Engineer: The target is a SnoaL-like domain-containing protein from Alphaproteobacteria.

Target sequence: MSIRDDLQGLWNIYVAAYRTGDAAGCAALFAEDAELHSPYAPPARGRAAIEALHRVWTQDGGGADKQLTIVKASGSGDLAWSLAVYSEGEAAGEGTSLTVFERQAGGNWLIRMCSLNSSDPHTGG

Starting nanobody, numbered sequentially along the chain: DVQLVESGGGLVQPGGSLRLSCAASGFTFSRASMSWFRQAPGKEREFIGAIRPYDGRTYYAVSEKGRFTISRDNSKNTLYLQMNSLRPEDTAVYYCAARSGPFLSGSEERYPYWGQGTLVTVSS

Folding the sequences together gives this model.
Amino acid sequence: MSIRDDLQGLWNIYVAAYRTGDAAGCAALFAEDAELHSPYAPPARGRAAIEALHRVWTQDGGGADKQLTIVKASGSGDLAWSLAVYSEGEAAGEGTSLTVFERQAGGNWLIRMCSLNSSDPHTGG
Amino acid sequence: DVQLVESGGGLVQPGGSLRLSCAASGFTFSRASMSWFRQAPGKEREFIGAIRPYDGRTYYAVSEKGRFTISRDNSKNTLYLQMNSLRPEDTAVYYCAARSGPFLSGSEERYPYWGQGTLVTVSS
């Protein structure tokens, strides 16, 4: 199974948690000292801050239509990355994520650093 | 209690301008996405546009592009709609709506909080 398939599998678990408002489930896929940077909020540093951010993002059923699909991915040794497109199923809820993953001692991947861009509604439409 | 109260509606002549306000209370305004909708007599409620918290990015329905401007002032917990070059077909009740979180939506069912509306009449 390719690194792309492995990382998409991780993202599918993330999306399932996101769609049900399971902020802790989303955050569990991040390393303890991971960071999430986005245009939607100040940087979230550490798993606890990332969980708090996802609680805000999924309030009031806000994540029910979340989608995330890898466009490119690669890895070497204990580091991997993905470039993905995401959407919230909203009029202007599209963007891309560039994410770095780190293989843990047990062999599983966790997100170490995640950076989101938001698409301009007129260009990412 | 969440409250959204629109104001600034009234009678205006074609070609005129009007600025609507929406005063918000009972929630963290600076973390909410805000939107304007309108409903003309006998028609379905129509999305006008929305504005994201934090960076203030806006999104407009294609039909309203260029004439209407949405803005927000977090220090006053107030959402604004500037309407220019008004036409008789802009006659409607104008509503503000809010949802938690930063992701914009054009779908009215995604907004749990609504104001009572303010009437704008564009007529000679």

Analyst: Every structure here, and every gain, loss or tie, is computed rather than measured.

Engineer: Does a candidate with the binder swaps D55Q, S100R and F103E bind more tightly or more loosely than the start?

Analyst: Far more loosely, by prediction, with no reliable pose. In the start, CDR2's Asp55 grazes target Pro39, while in CDR3, Ser100 hydrogen-bonds to target Gln59 and Asp60, and Phe103 rests against target Tyr40, Trp57 and Glu88. With the swaps combined, none can take the blame alone.

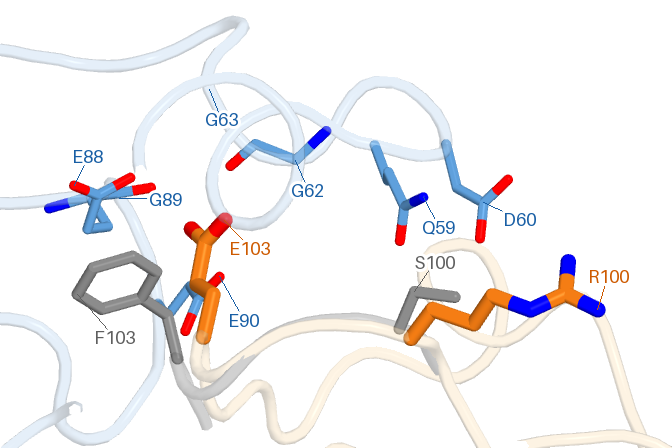
F103E and S100R overlaid on the earlier pose near target Gln59, Asp60 and Glu88, with old side chains gray, new ones orange and target residues blue. These views use one predicted model apiece and draw its polar contacts as dashes; the text counts only contacts that most of the models share.

Engineer: What would you anticipate from F103N alone?

Analyst: A large predicted decline, with no dependable pose. Asparagine is small and polar, so it probably cannot replace the ring that lies against target Tyr40 and Trp57.

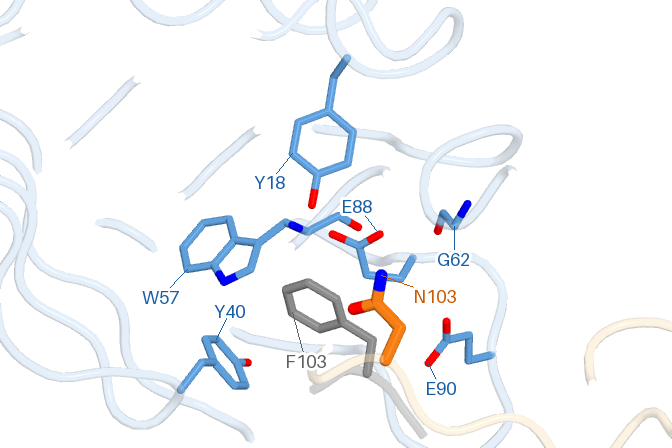
F103N overlaid on the earlier pose, near target Tyr40, Trp57 and Glu88.

Engineer: Does Y54N in CDR2 leave the target bound more firmly?

Analyst: No, far less firmly in the model, and the binder's placement becomes uncertain. Its Tyr54 lies along the target loop from Pro39 to Pro42, a surface that likely needs a broader partner than asparagine.

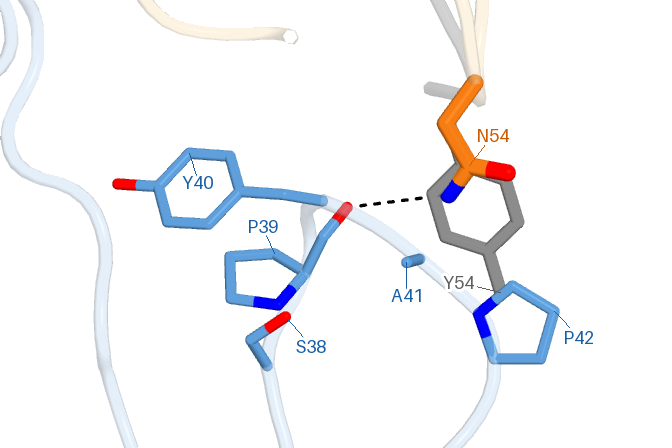
Y54N beside target Pro39, Tyr40, Ala41 and Pro42.

Engineer: What happens when the binder carries Y54D instead?

Analyst: Predicted binding deteriorates sharply, again without a trustworthy pose. Aspartate also gives up the ring, and may add the cost of burying a charge against an uncharged loop.

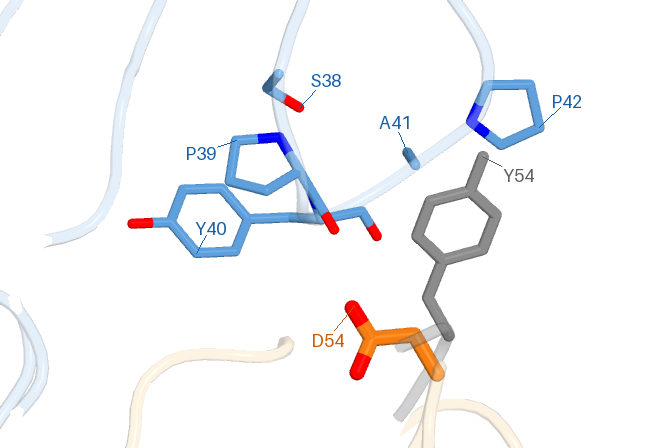
Y54D beside the target loop from Ser38 to Pro42.

Engineer: What does D55N, next door, do to binding?

Analyst: It weakens computed binding. Where aspartate only brushes target Pro39, asparagine hydrogen-bonds to its backbone. Binder Arg57 and Arg99 gain salt bridges to target Asp120 and Glu88, while binder Ser100 trades its bond to target Asp60 for one to Val56's backbone. These contacts do not explain the decline.

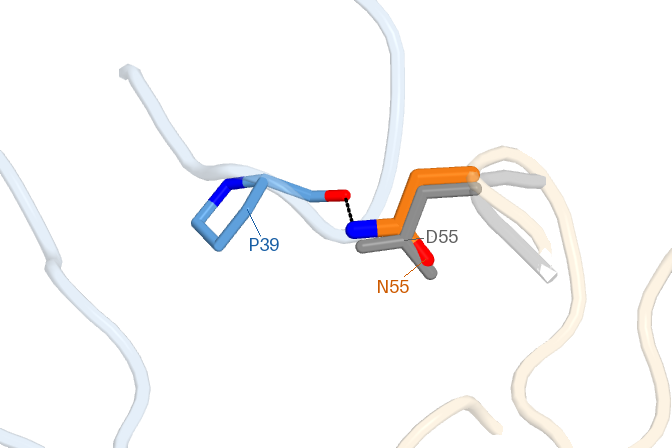
D55N beside target Pro39.

Engineer: Is binding tighter or looser with G106V in CDR3?

Analyst: Neither; it is predicted to be about the same. Valine sits against target Ala91, which glycine hardly reaches, and binder Arg110 gains a salt bridge to target Glu90. The extra contact brings no evident benefit, so the start remains the best design so far.

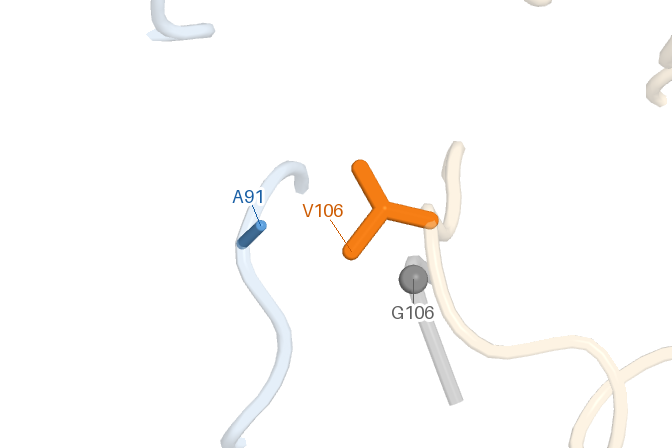
G106V beside target Ala91.

Engineer: What would you expect from R31L in CDR1?

Analyst: A predicted improvement. Arginine only skims target Val56, whereas leucine nestles against both that helix residue and target Ala41. A nonpolar side chain plausibly suits this patch better than a charged one. Elsewhere, binder Asp55 settles against target Pro39, binder Ser100 shifts its bond from target Asp60 to Val56's backbone, and binder Phe103 exchanges target Trp57 for Tyr86. R31L is carried forward.

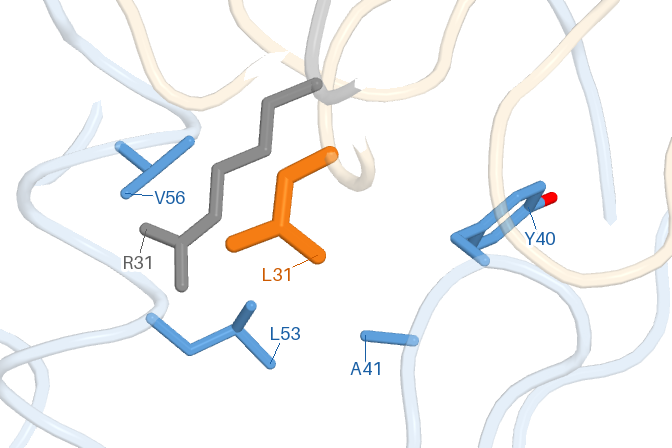
R31L among target Ala41, Leu53 and Val56.

Engineer: Does adding R52N, R57S and R110F hold the target more firmly?

Analyst: No, the predicted hold is far weaker, and no clear pose emerges. Beforehand, CDR2's Arg52 leans on target Tyr40 and hydrogen-bonds to Ser118, CDR2's Arg57 grazes target Ser118 and Asp120, and CDR3's Arg110 pairs with target Asp65. Removing so much positive charge near an acidic surface may hurt, but this candidate cannot separate the swaps.

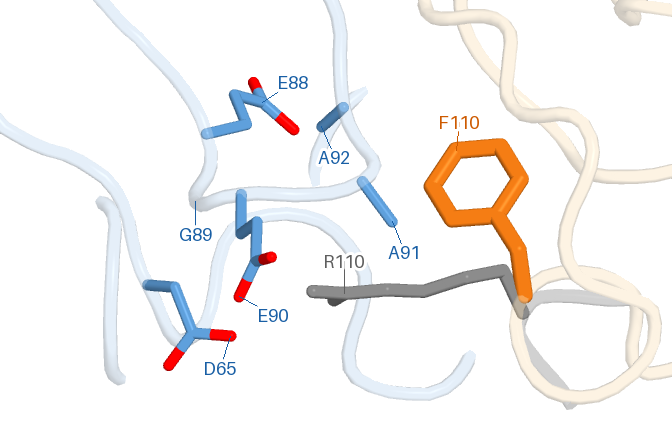
R110F overlaid on the earlier pose, near target Asp65, Glu88 and Glu90.

Engineer: What happens with Y113K in CDR3?

Analyst: Modelled binding stays about level. Tyrosine touches and hydrogen-bonds to target Asp60, and lysine forms a salt bridge there instead. That looks like an even exchange, and the swap is not kept.

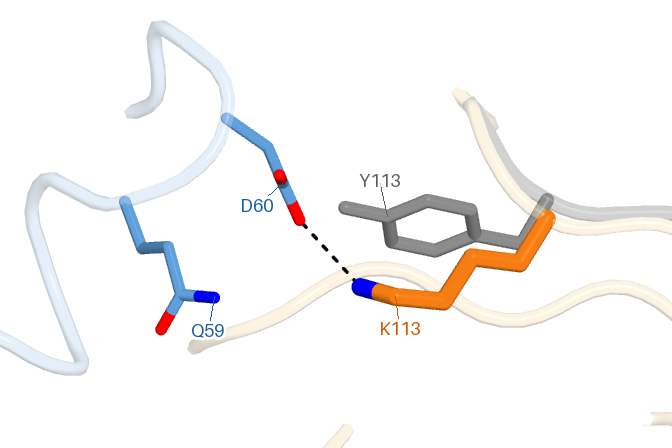
Y113K near target Gln59 and Asp60.

Engineer: What does R110M do to binding?

Analyst: Nothing notable in the prediction. The salt bridge to target Asp65 disappears, and methionine makes only glancing contact with target Ala91. The bridge seems dispensable, perhaps because water competes well for such charges. The best design so far still carries only R31L.

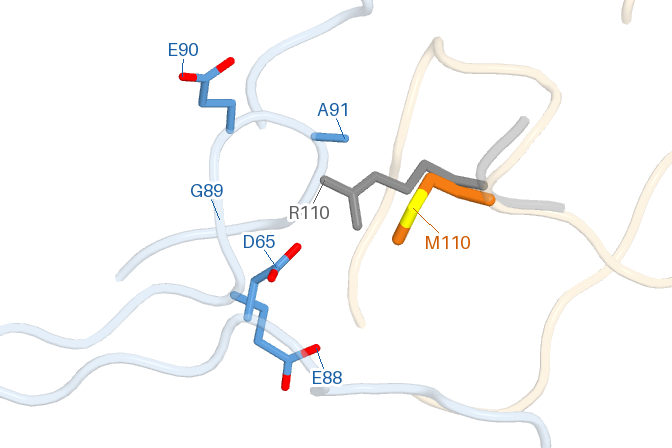
R110M near target Asp65, Glu88 and Ala91.

Engineer: Does the R52L candidate bind more tightly or more loosely?

Analyst: More loosely, as computed. Leucine keeps the contact with target Tyr40 but cannot hydrogen-bond to Ser118 on a target strand, and binder Phe103 loses touch with Tyr40. Those losses apparently outweigh new contacts from binder Arg57 to target Ser118 and His122, and from binder Thr58 to target Thr123.

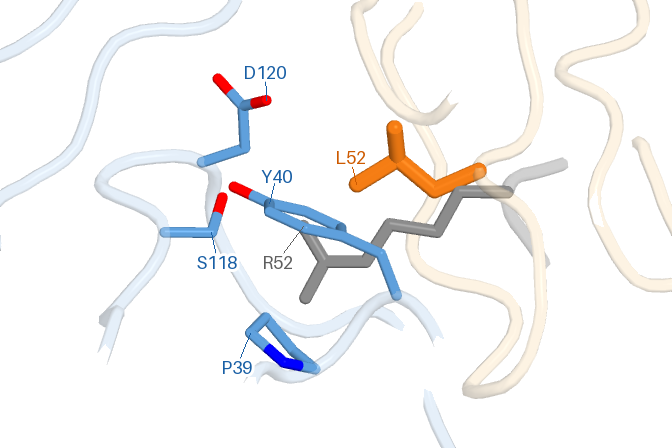
R52L near target Tyr40, Ser118 and Asp120.

Engineer: What outcome would you anticipate for G101S in CDR3?

Analyst: An improvement in predicted binding. Glycine scarcely meets target Val56 and Trp57, while serine's hydroxyl bonds to target Glu88. Binder Arg57 also reaches target His122 and the backbone of Asp120, and binder Tyr60's backbone bonds to target Thr123, though binder Tyr113 loses its bond to target Asp60. The gain may come from the hydroxyl or these wider shifts. G101S joins R31L in the best design so far.

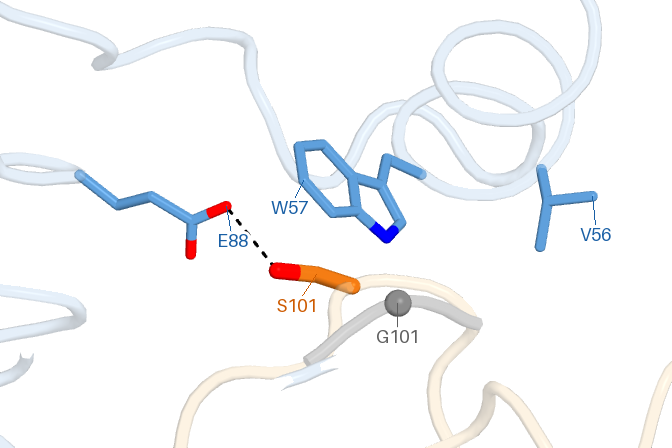
G101S near target Val56, Trp57 and Glu88.

Engineer: Is the target bound more firmly once Y54R is added?

Analyst: No, less firmly, by prediction. Arginine still covers target Pro39 through Ala41 and bonds to Ala41's backbone, but misses Pro42. Binder Asp55 loses its packing against target Pro39, and binder Arg57 loses its contacts with target His122 and Asp120's backbone. A long side chain seems only a partial substitute for the ring.

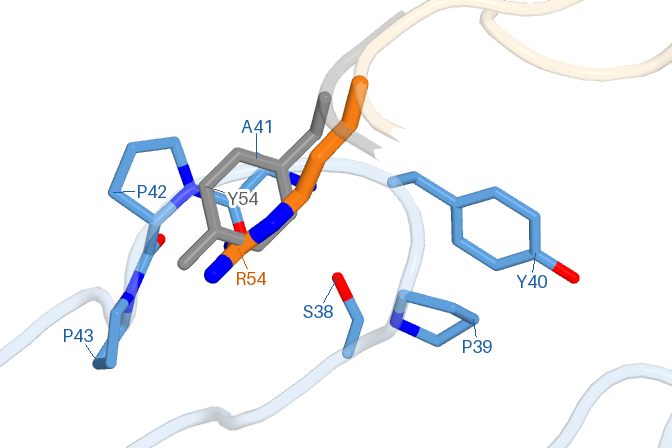
Y54R along the target stretch from Ser38 to Pro43.

Engineer: What happens when D55N is made alongside R31L and G101S?

Analyst: Computed binding deteriorates here too. Aspartate now sits snugly against target Pro39, and asparagine only grazes it. Binder Pro53 gains contact with target Tyr40, but binder Arg57 and Tyr60 lose their recent links to target Asp120, His122 and Thr123. Aspartate may help position CDR2, and it stays.

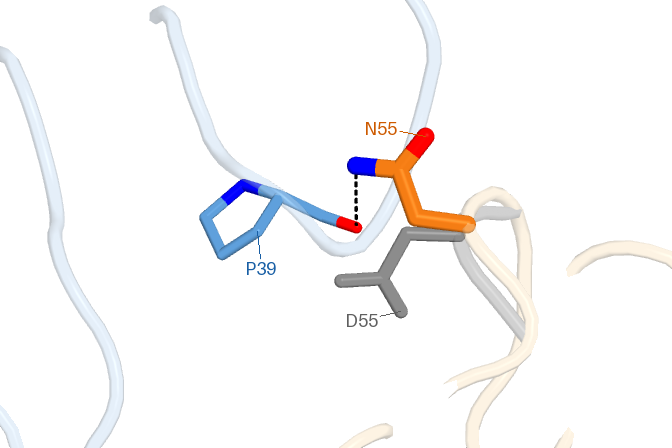
D55N next to target Pro39.

Engineer: What do R52H, Y59F and F103Y together do to binding?

Analyst: They strengthen it in the model. Binder His52 keeps arginine's contacts with target Tyr40 and Ser118, and replaces a salt bridge to Asp120 with a hydrogen bond. CDR2's Phe59 retains target Pro121 and adds Ala92. Binder Tyr103 stays against target Tyr40, Tyr86 and Glu88, leaves Gly93 and hydrogen-bonds to Lys66.

Elsewhere, CDR2 gains bonds to the backbone of target Pro39 and Ser118, while binder Tyr60 releases target Thr123 and binder Ser101 loses its bond to target Glu88. Preserving the packing while adjusting polar groups may be what helps, but no single swap can be credited. All three are carried forward.

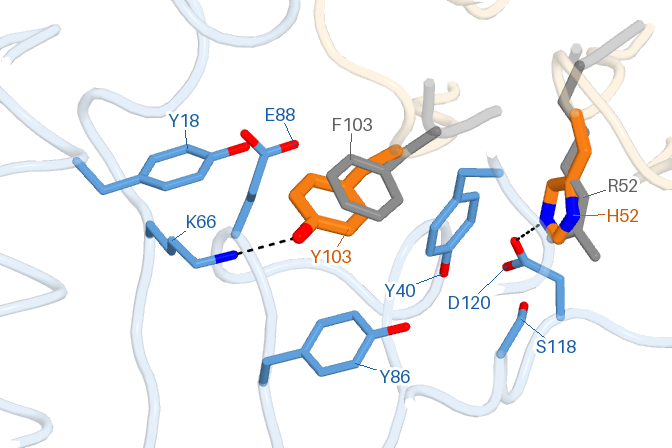
F103Y and R52H among target Tyr40, Lys66, Tyr86, Glu88, Ser118 and Asp120.

Engineer: Does S100W bind more tightly or more loosely than the best design so far?

Analyst: It is predicted to bind more loosely. Serine touches target Gln59 and hydrogen-bonds to Asp60 and the backbone of Val56 and Trp57, near a helix end. Tryptophan lies against Val56, Gln59 and Asp60 and keeps a bond to Asp60, but loses those to the helix backbone. Binder Leu31 also parts from target Ala41 and Leu53, suggesting that the bulk disturbs the neighbouring fit.

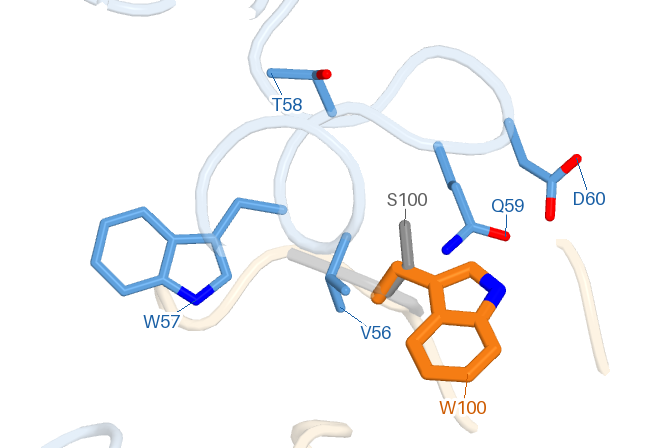
S100W beside target Val56, Trp57, Gln59 and Asp60.

Engineer: What would you expect from R99E in CDR3?

Analyst: A steep predicted decline, leaving no credible pose. Binder Arg99 forms a salt bridge with target Glu88. Glutamate removes that pairing and probably repels this acidic region.

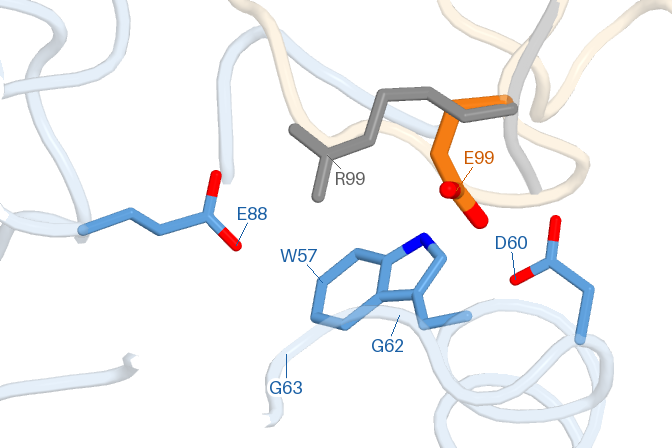
R99E overlaid on the earlier pose, near target Trp57, Asp60 and Glu88.

Engineer: Which design is best overall?

Analyst: The one carrying R31L, R52H, Y59F, G101S and F103Y, which is predicted to bind far better than the start, with a confidently modelled interface.

Its sequence is: DVQLVESGGGLVQPGGSLRLSCAASGFTFSLASMSWFRQAPGKEREFIGAIHPYDGRTFYAVSEKGRFTISRDNSKNTLYLQMNSLRPEDTAVYYCAARSSPYLSGSEERYPYWGQGTLVTVSS

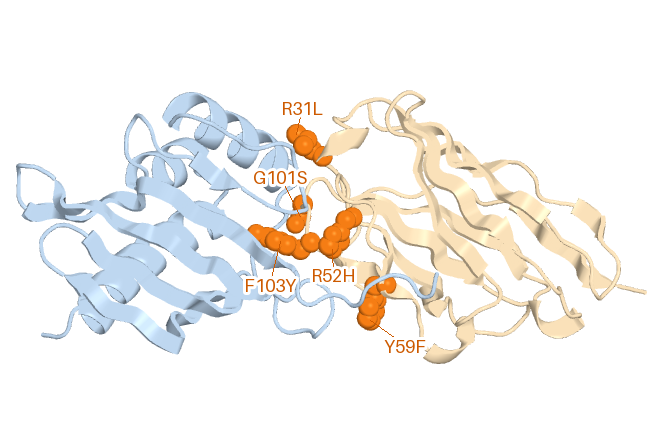
The whole final complex, with the target pale blue, the binder pale orange and side chains that differ from the start as orange spheres.

Engineer: So what does this target want from a binder?

Analyst: The predictions favor aromatic rings around target Tyr40, with binder Tyr54 along that loop and tyrosine or phenylalanine at binder position 103. They favor nonpolar Leu31 against target Ala41, Leu53 and Val56, and a side chain at binder position 52 that both meets target Tyr40 and hydrogen-bonds to Ser118. In CDR3, they prefer small hydroxyl-bearing residues at 100 and 101, and positive Arg99 facing target Glu88.

They argue against small polar replacements for the binder's rings at 54 and 103, arginine at 54, leucine at 52, asparagine for Asp55, bulk at 100 and negative charge at 99. Binder positions 106, 110 and 113 tolerate the single swaps tried without benefit, so an added contact need not mean stronger predicted binding.